# Side-chain replacements in a minibinder against a Bacillaceae competence protein

The target is a competence protein from Bacillaceae.

Target sequence: MDQLYIEKFLIRRETLCIMPFSNLFGERHAEIVGLEDESVLVKGPPHEVMNDSLQQLGSNLKGAMKGTKKVLGKVSMPPVRLCGLQDMFWFPHKAPFHEDTVWFSLHGIEDVAAIGVNKCAVLLINGKTVHLDISEKLFKNRMARAESYKYRIEKATGRTLTYLYNPPAGFKISE

Starting minibinder: MTKEEAREQIDELYEDYKNGQISEKNLIDEYISILVFFLFDYFDDDFPTEEFYKLLTKRVKKFSSLEETLKFIEEIVDSIN

Modelled complex:
Amino acid sequence: MDQLYIEKFLIRRETLCIMPFSNLFGERHAEIVGLEDESVLVKGPPHEVMNDSLQQLGSNLKGAMKGTKKVLGKVSMPPVRLCGLQDMFWFPHKAPFHEDTVWFSLHGIEDVAAIGVNKCAVLLINGKTVHLDISEKLFKNRMARAESYKYRIEKATGRTLTYLYNPPAGFKISE
Amino acid sequence: MTKEEAREQIDELYEDYKNGQISEKNLIDEYISILVFFLFDYFDDDFPTEEFYKLLTKRVKKFSSLEETLKFIEEIVDSIN
Repeated sequence: MDQLYIEKFLIRRETLCIMPFSNLFGERHAEIVGLEDESVLVKGPPHEVMNDSLQQLGSNLKGAMKGTKKVLGKVSMPPVRLCGLQDMFWFPHKAPFHEDTVWFSLHGIEDVAAIGVNKCAVLLINGKTVHLDISEKLFKNRMARAESYKYRIEKATGRTLTYLYNPPAGFKISE
Repeated sequence: MTKEEAREQIDELYEDYKNGQISEKNLIDEYISILVFFLFDYFDDDFPTEEFYKLLTKRVKKFSSLEETLKFIEEIVDSIN
């Protein structure tokens, strides 16, 4: 009630992770961590932020997860593709609907290290560290699923577009 | 996800737990996720997935042992065709 939250947020290449946030009234929202130091508060829990961004891109969370299953098969916490051409593959560290779930951009992760039994630290490319109550092994399994999905999509789709140059730079147009 | 795929994931996680690779709390969270995602795959898009996840989580918290949780999860997986 005392704090303003952005109601619509489009995940961009500069977005690194989406963390759950509960305000003083117990309302569940999200904190967006980006390349810049300032974080942004967004209305609704992280999975709703993911779903809304996917909807703005012409998909939705359920559809994206079904698509991942078709490519990877048996996965319980599938990563999702927001945009393959911009290298935007995202994954949850726990079940998508778990209240503690943090969503990560695959490209935004610099390193992962154990910091205790069933605890790990995720170093983001902006230098910020996120501490999680899961083991390094479990987190790396989730990250590996996203890497495998990205690899398979890149292999299957390849590069199929021809560049279009602007005049006067000698533009070439494929039919 | 098929019944066989769900059972394989359950068994693999249990082995990880026995070997000290994951905590009991994280194991239970993974089991609930497997069940929810198995049911999500079985039912159509109108299924209230988030509400069902909350109901399953609440039900599982009432169990007194990991064995009861596993039995509950496996019985649901086995009951779906």

All structures and effects described here are computed predictions for the binding interface, not laboratory measurements.

## 1. Y53F

The Y53F mutant ranks about level with the starting design, which remains the template. In the binder's third helix, Y53 rests against target residues A95, F97 and H98. Phenylalanine keeps the aromatic ring without the hydroxyl, and it still touches A95 and H98, although the contact with F97 drops out. The hydroxyl therefore seems to contribute little.

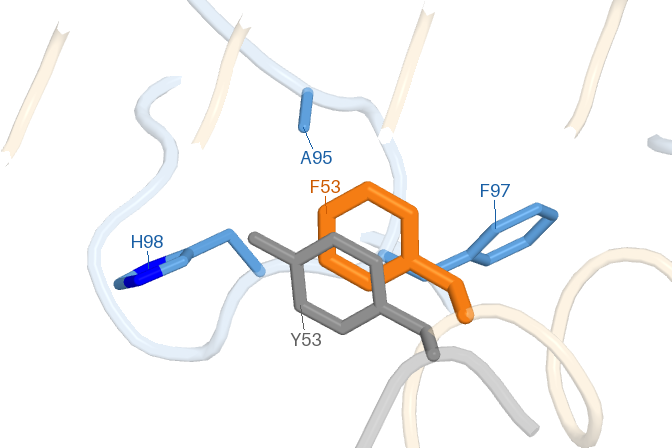
Y53F beside target residues A95, F97 and H98, with the old side chain in gray, the new one in orange and the target's residues in blue. In every panel, a dashed line is a polar contact in that particular model; the text follows the consensus of the predictions, so the two can differ.

## 2. N26T

N26T is predicted to be harmless but no improvement, and the template keeps its asparagine. From the binder's second helix, N26 hydrogen bonds to the backbone of target D133. The shorter threonine bonds to target N118 instead, and binder S23 also gains a hydrogen bond to N118. One polar arrangement apparently substitutes for the other.

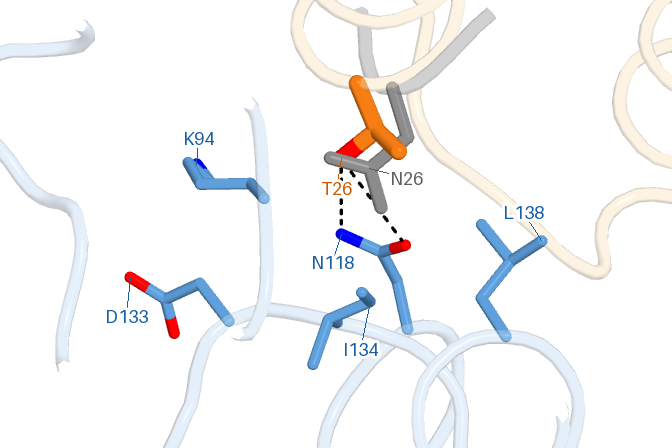
N26T with target residues K94, N118, D133, I134 and L138.

## 3. D16E

With D16E, the ranking stays about the same, as does the template. D16, in the binder's first helix, forms a salt bridge with target K137. Glutamate carries the same charge on a longer side chain, but its placement in this prediction is too uncertain to tell whether the bridge survives.

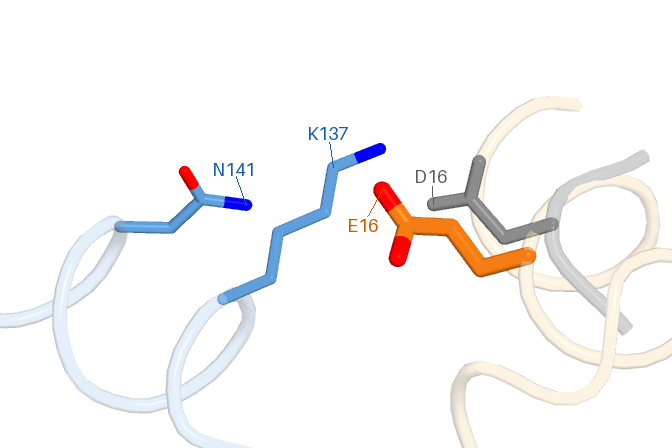
D16E with target residues K137 and N141.

## 4. T49M

The modelled interaction gets stronger with T49M, and this mutant becomes the template. Threonine at this position in the binder's third helix touches only target F97. Methionine keeps that contact and also reaches K62 and M65 on a target helix.

Its long, flexible, nonpolar side chain probably covers surface that threonine is too short to reach. Lysine can be part of such a surface, since its charged tip sits at the end of a hydrocarbon chain.

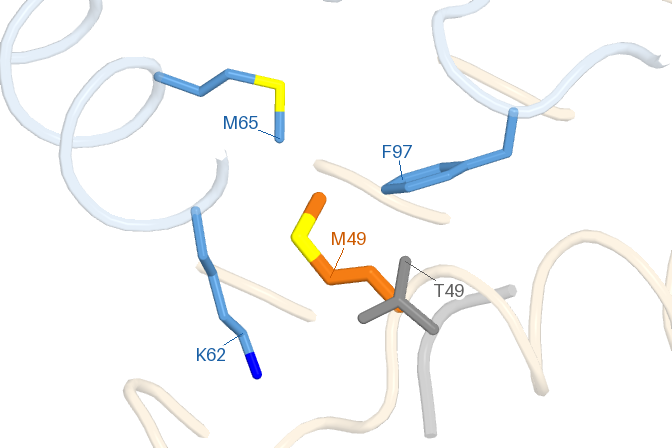
T49M with target residues K62, M65 and F97.

## 5. E30D

E30D outperforms the template in silico and is carried forward. In the binder's second helix, E30 lies against target M77 and forms a salt bridge with target R142. Aspartate preserves both interactions and adds a hydrogen bond to the backbone of target A95.

Contacts also shift elsewhere. Binder Q9 gains a hydrogen bond to target S76, and binder Q21 trades its hydrogen bond to target K137 for bonds to S135. The salt bridge from binder D16 to target K137 disappears, as does the backbone hydrogen bond from binder S23 to target N118. The gain may reflect this wider adjustment as much as the shorter acid itself.

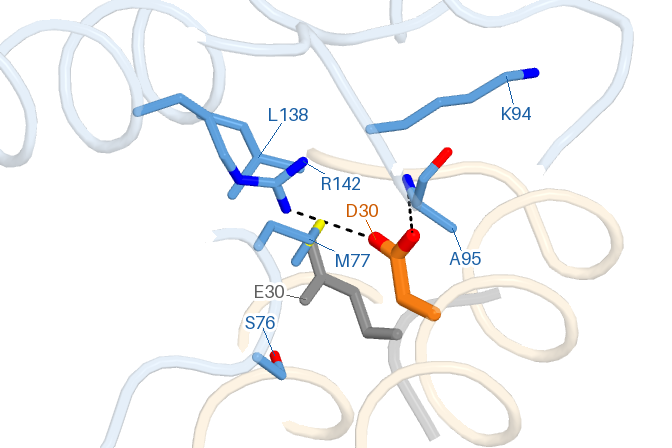
E30D with target residues S76, M77, K94, A95, L138 and R142.

## 6. D29L/F37P/D45I

The D29L/F37P/D45I mutant ranks far lower than the template and is set aside. In the template's second helix, D29 hydrogen bonds to target H98, while F37 nestles among target M65, K69, S76, P78 and P96. D45, in a binder loop, forms a salt bridge with target K66 and a backbone hydrogen bond to K62.

The mutant cannot be placed reliably on the target, so its contacts are unknown. Leucine and isoleucine remove negative charges facing a lysine-rich surface. Proline removes an aromatic ring and, lacking a backbone NH, tends to disrupt a helix. Any of these could matter, and the combined result cannot separate them.

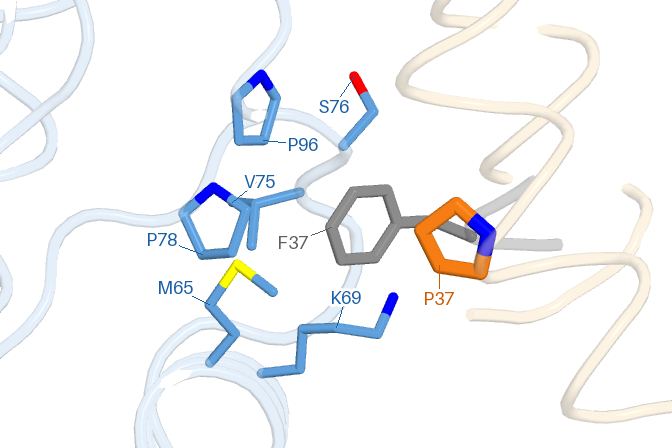
F37P, with the mutant superimposed on the template's pose, beside target residues M65, K69, V75, S76, P78 and P96.

## 7. F40W

F40W is predicted to be helpful and joins the template. F40, in the binder's second helix, lies against target K62 and K66. Tryptophan extends the contact to target K69, which binder F37 no longer touches.

These lysines lie along one face of a target helix. The broader indole ring plausibly covers their hydrocarbon chains better, and aromatic faces also interact favorably with nearby positive charges.

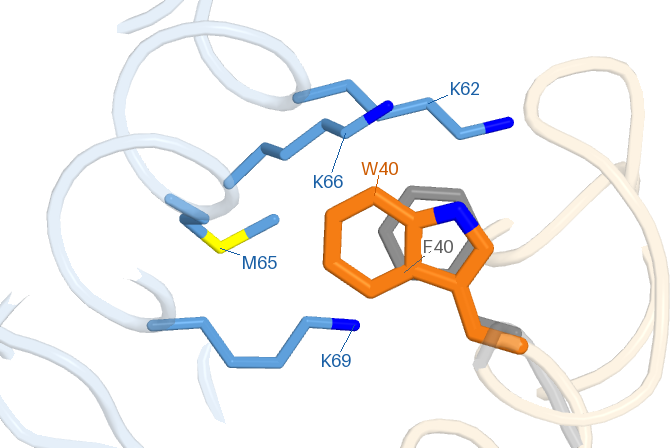
F40W with target residues K62, M65, K66 and K69.

## 8. E5D

E5D leaves the modelled interaction essentially unchanged and is not adopted. E5, in the binder's first helix, touches target K74. Aspartate maintains that contact and adds a salt bridge to the same lysine. A new ion pair need not improve a design, perhaps because water competes for both charges or, here, because other acids on this binder helix are already close by.

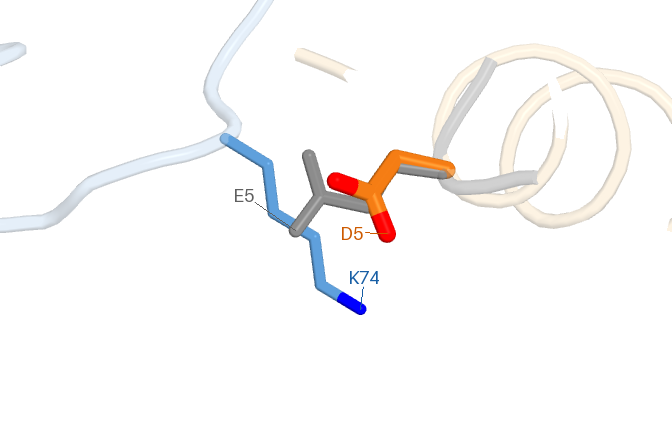
E5D with target residue K74.

## 9. Q9M/I22A/I28T

Q9M/I22A/I28T ranks higher, and all three replacements enter the template. In the binder's first helix, Q9 hydrogen bonds to target S76, whereas M9 lies along the target loop formed by K74, V75 and S76. In the following binder loop, I22 touches target L138, while the smaller A22 makes a backbone hydrogen bond to target N118. Position 28, in the second helix, has no consistent target contact as either isoleucine or threonine.

Elsewhere, binder E12 gains a salt bridge to target K74. Binder D16 recovers its bridge to target K137 and also touches L138, while binder Q21 loses some of its interactions with target S135. Broader packing by methionine and a resettled loop are both plausible explanations, but no single replacement can take the credit.

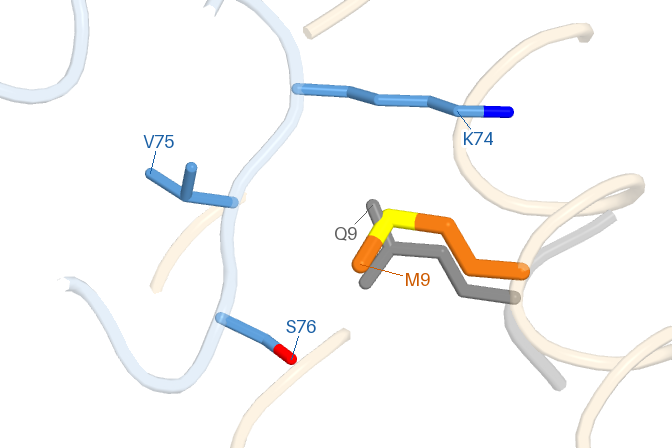
Q9M with target residues K74, V75 and S76.

## 10. Q21D

The ranking holds about steady with Q21D, so the template retains glutamine. Q21, in a binder loop, makes a backbone hydrogen bond to target S135 and rests against target K137. Aspartate keeps both and adds a salt bridge to K137. That lysine already pairs with binder D16 in the template, so another acidic partner may have little to offer.

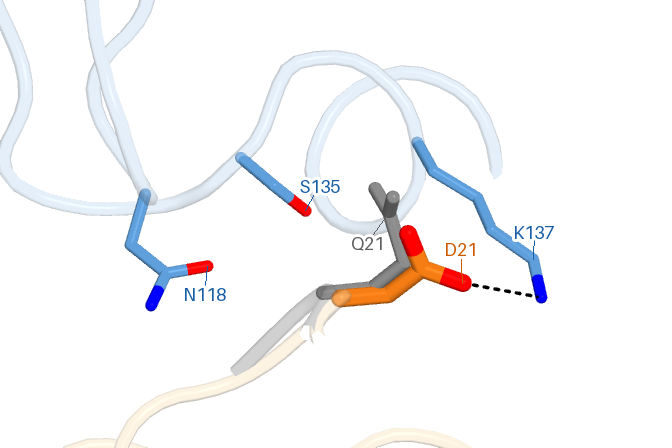
Q21D with target residues N118, S135 and K137.

## 11. E12M

The modelled interaction gets weaker with E12M, and the replacement is dropped. E12, in the binder's first helix, forms a salt bridge with target K74, whereas methionine finds no lasting contact with the target. The likely cost is an ion pair lost with no packing gained in return. Although adding a bridge to K74 from binder position 5 makes little difference, the existing one from position 12 appears to matter.

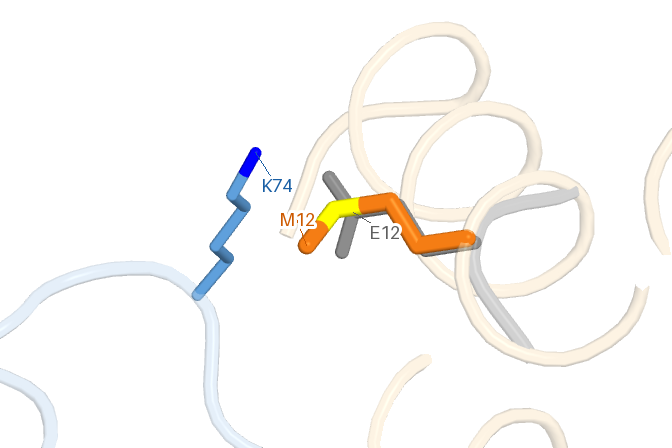
E12M with target residue K74.

## 12. F37Q

F37Q underperforms the template in silico by a wide margin and is rejected. From the binder's second helix, F37 packs among target M65, S76, P78 and P96. Glutamine still touches S76 and makes hydrogen bonds to target K69 and the S76 backbone, but it loses the methionine and both prolines.

The new hydrogen bonds apparently cannot make up for leaving this nonpolar patch uncovered. Loss of the ring may also contribute to the result for D29L/F37P/D45I, but here the replacement at position 37 is tested alone.

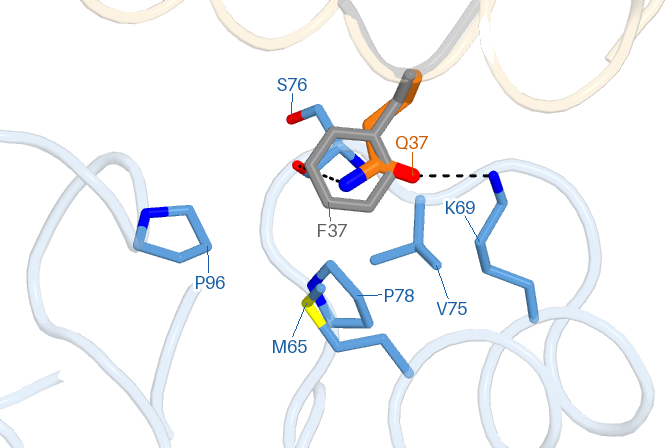
F37Q with target residues M65, K69, V75, S76, P78 and P96.

## 13. D30E

Restoring glutamate with D30E gives about the same ranking, and D30 stays in the template. Both acids, from the binder's second helix, touch target M77 and form a salt bridge with target R142. The aspartate's earlier hydrogen bond to target A95 is absent from the current template. The advantage of E30D thus seems to depend on the surrounding design, and either length of acid now serves.

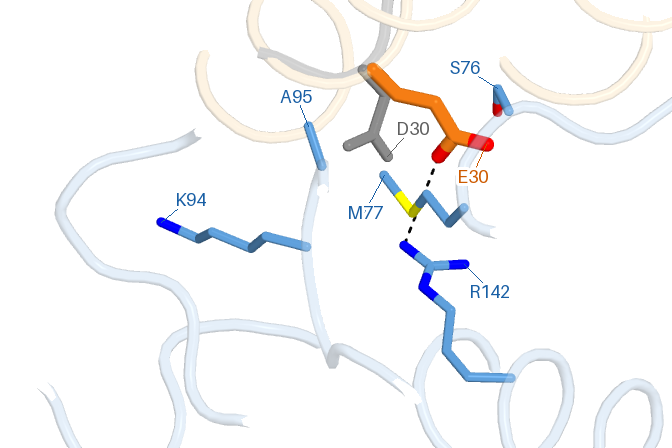
D30E with target residues S76, M77, K94, A95 and R142.

## 14. D46P

D46P is predicted to be harmful, so the template keeps its aspartate. D46, in the loop between the binder's second and third helices, only grazes target K62. Proline makes no consistent target contact, while binder D44 gains a salt bridge to target K66.

These contacts do not readily explain the decline. Proline may constrain a loop in which binder D45 and F47 make backbone hydrogen bonds to target K62, or the lost negative charge may matter near the target's lysines.

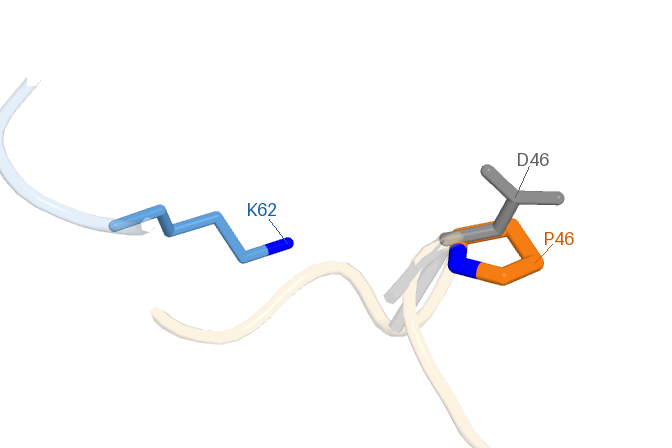
D46P with target residue K62.

## 15. E75D

E75D has no clear effect on the ranking and is not carried forward. This position in the binder's fourth helix has no stable contact with the target as either acid. A replacement that preserves charge away from the interface would be expected to change little.

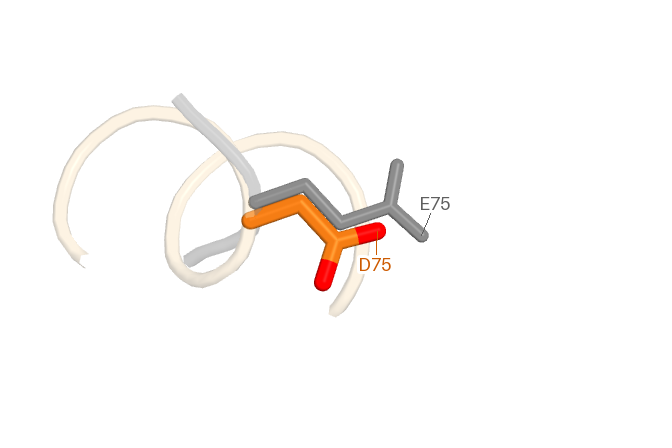
E75D, with no target residue close enough to be drawn.

## 16. D16E

On the current template, D16E again ranks about level, and aspartate is retained. This time the glutamate in the binder's first helix can be placed. Like aspartate, it forms a salt bridge with target K137 and touches L138, and it also packs against K137. The flexible lysine seems able to accommodate either acid.

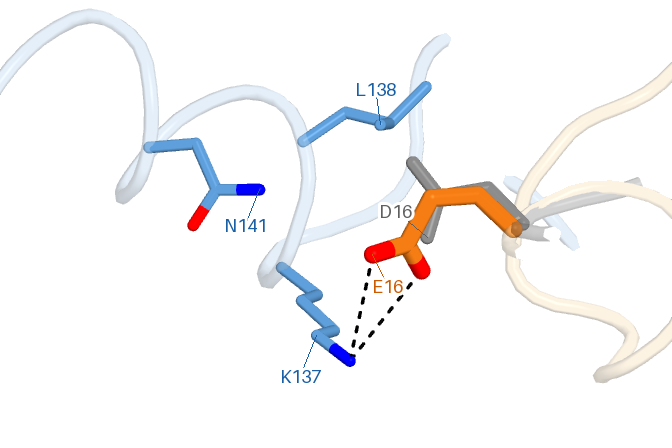
D16E with target residues K137, L138 and N141.

## 17. S65T

S65T is predicted to be neutral, leaving the template as it is. Neither serine nor threonine at this binder loop position keeps contact with the target, so the added methyl group presumably has no bearing on the interface.

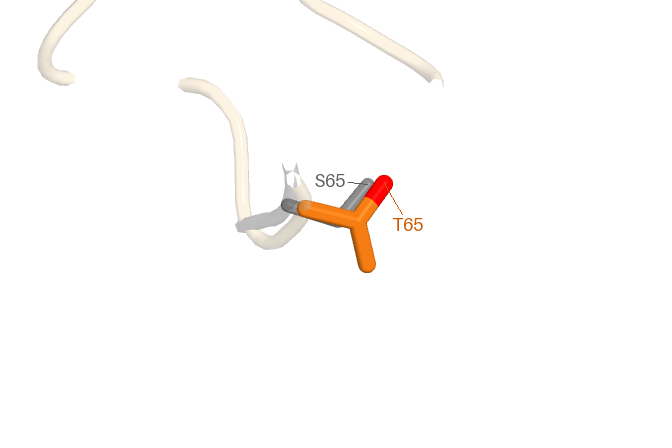
S65T, with no target residue near enough to be shown.

## What the predictions favor for this target

The best design carries Q9M/I22A/I28T/E30D/F40W/T49M. It ranks far higher than the starting design, and its interface is predicted with confidence.

Final sequence: MTKEEAREMIDELYEDYKNGQASEKNLTDDYISILVFFLWDYFDDDFPMEEFYKLLTKRVKKFSSLEETLKFIEEIVDSIN

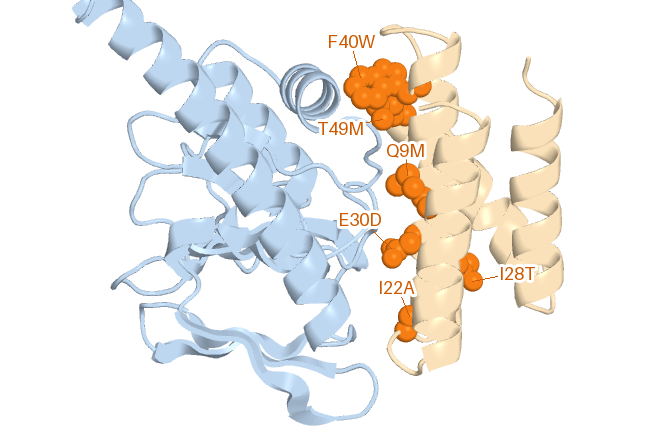
The whole final complex, with the target in pale blue, the binder in pale orange and the side chains that differ from the start as orange spheres.

The predictions favor substantial nonpolar side chains over the target's M65 and its neighbors. Binder F37, covering target M65, S76, P78 and P96, is the clearest case. A broad aromatic at binder position 40 suits target K62, K66 and K69, and methionine at position 49 spans target K62, M65 and F97. Either tyrosine or phenylalanine serves at position 53, against target A95 and H98. Binder M9 lies along the target's K74 loop, though it is supported only together with A22 and T28.

Around this packing, the models favor acids facing the target's positive charges. Binder E12 pairs with target K74, and aspartate or glutamate can serve at binder position 16 for target K137 and at position 30 for target R142. Binder D29, D41 and D45 pair with target K94, K69 and K66, respectively, although none is tested alone.

The changes to avoid, according to these predictions, are trading the ring at binder position 37 for a polar group, trading the acid at position 12 for a nonpolar side chain that finds no partner, and placing proline at loop position 46. Extra salt bridges to target K74 or K137, and conservative replacements away from the interface, bring little predicted benefit.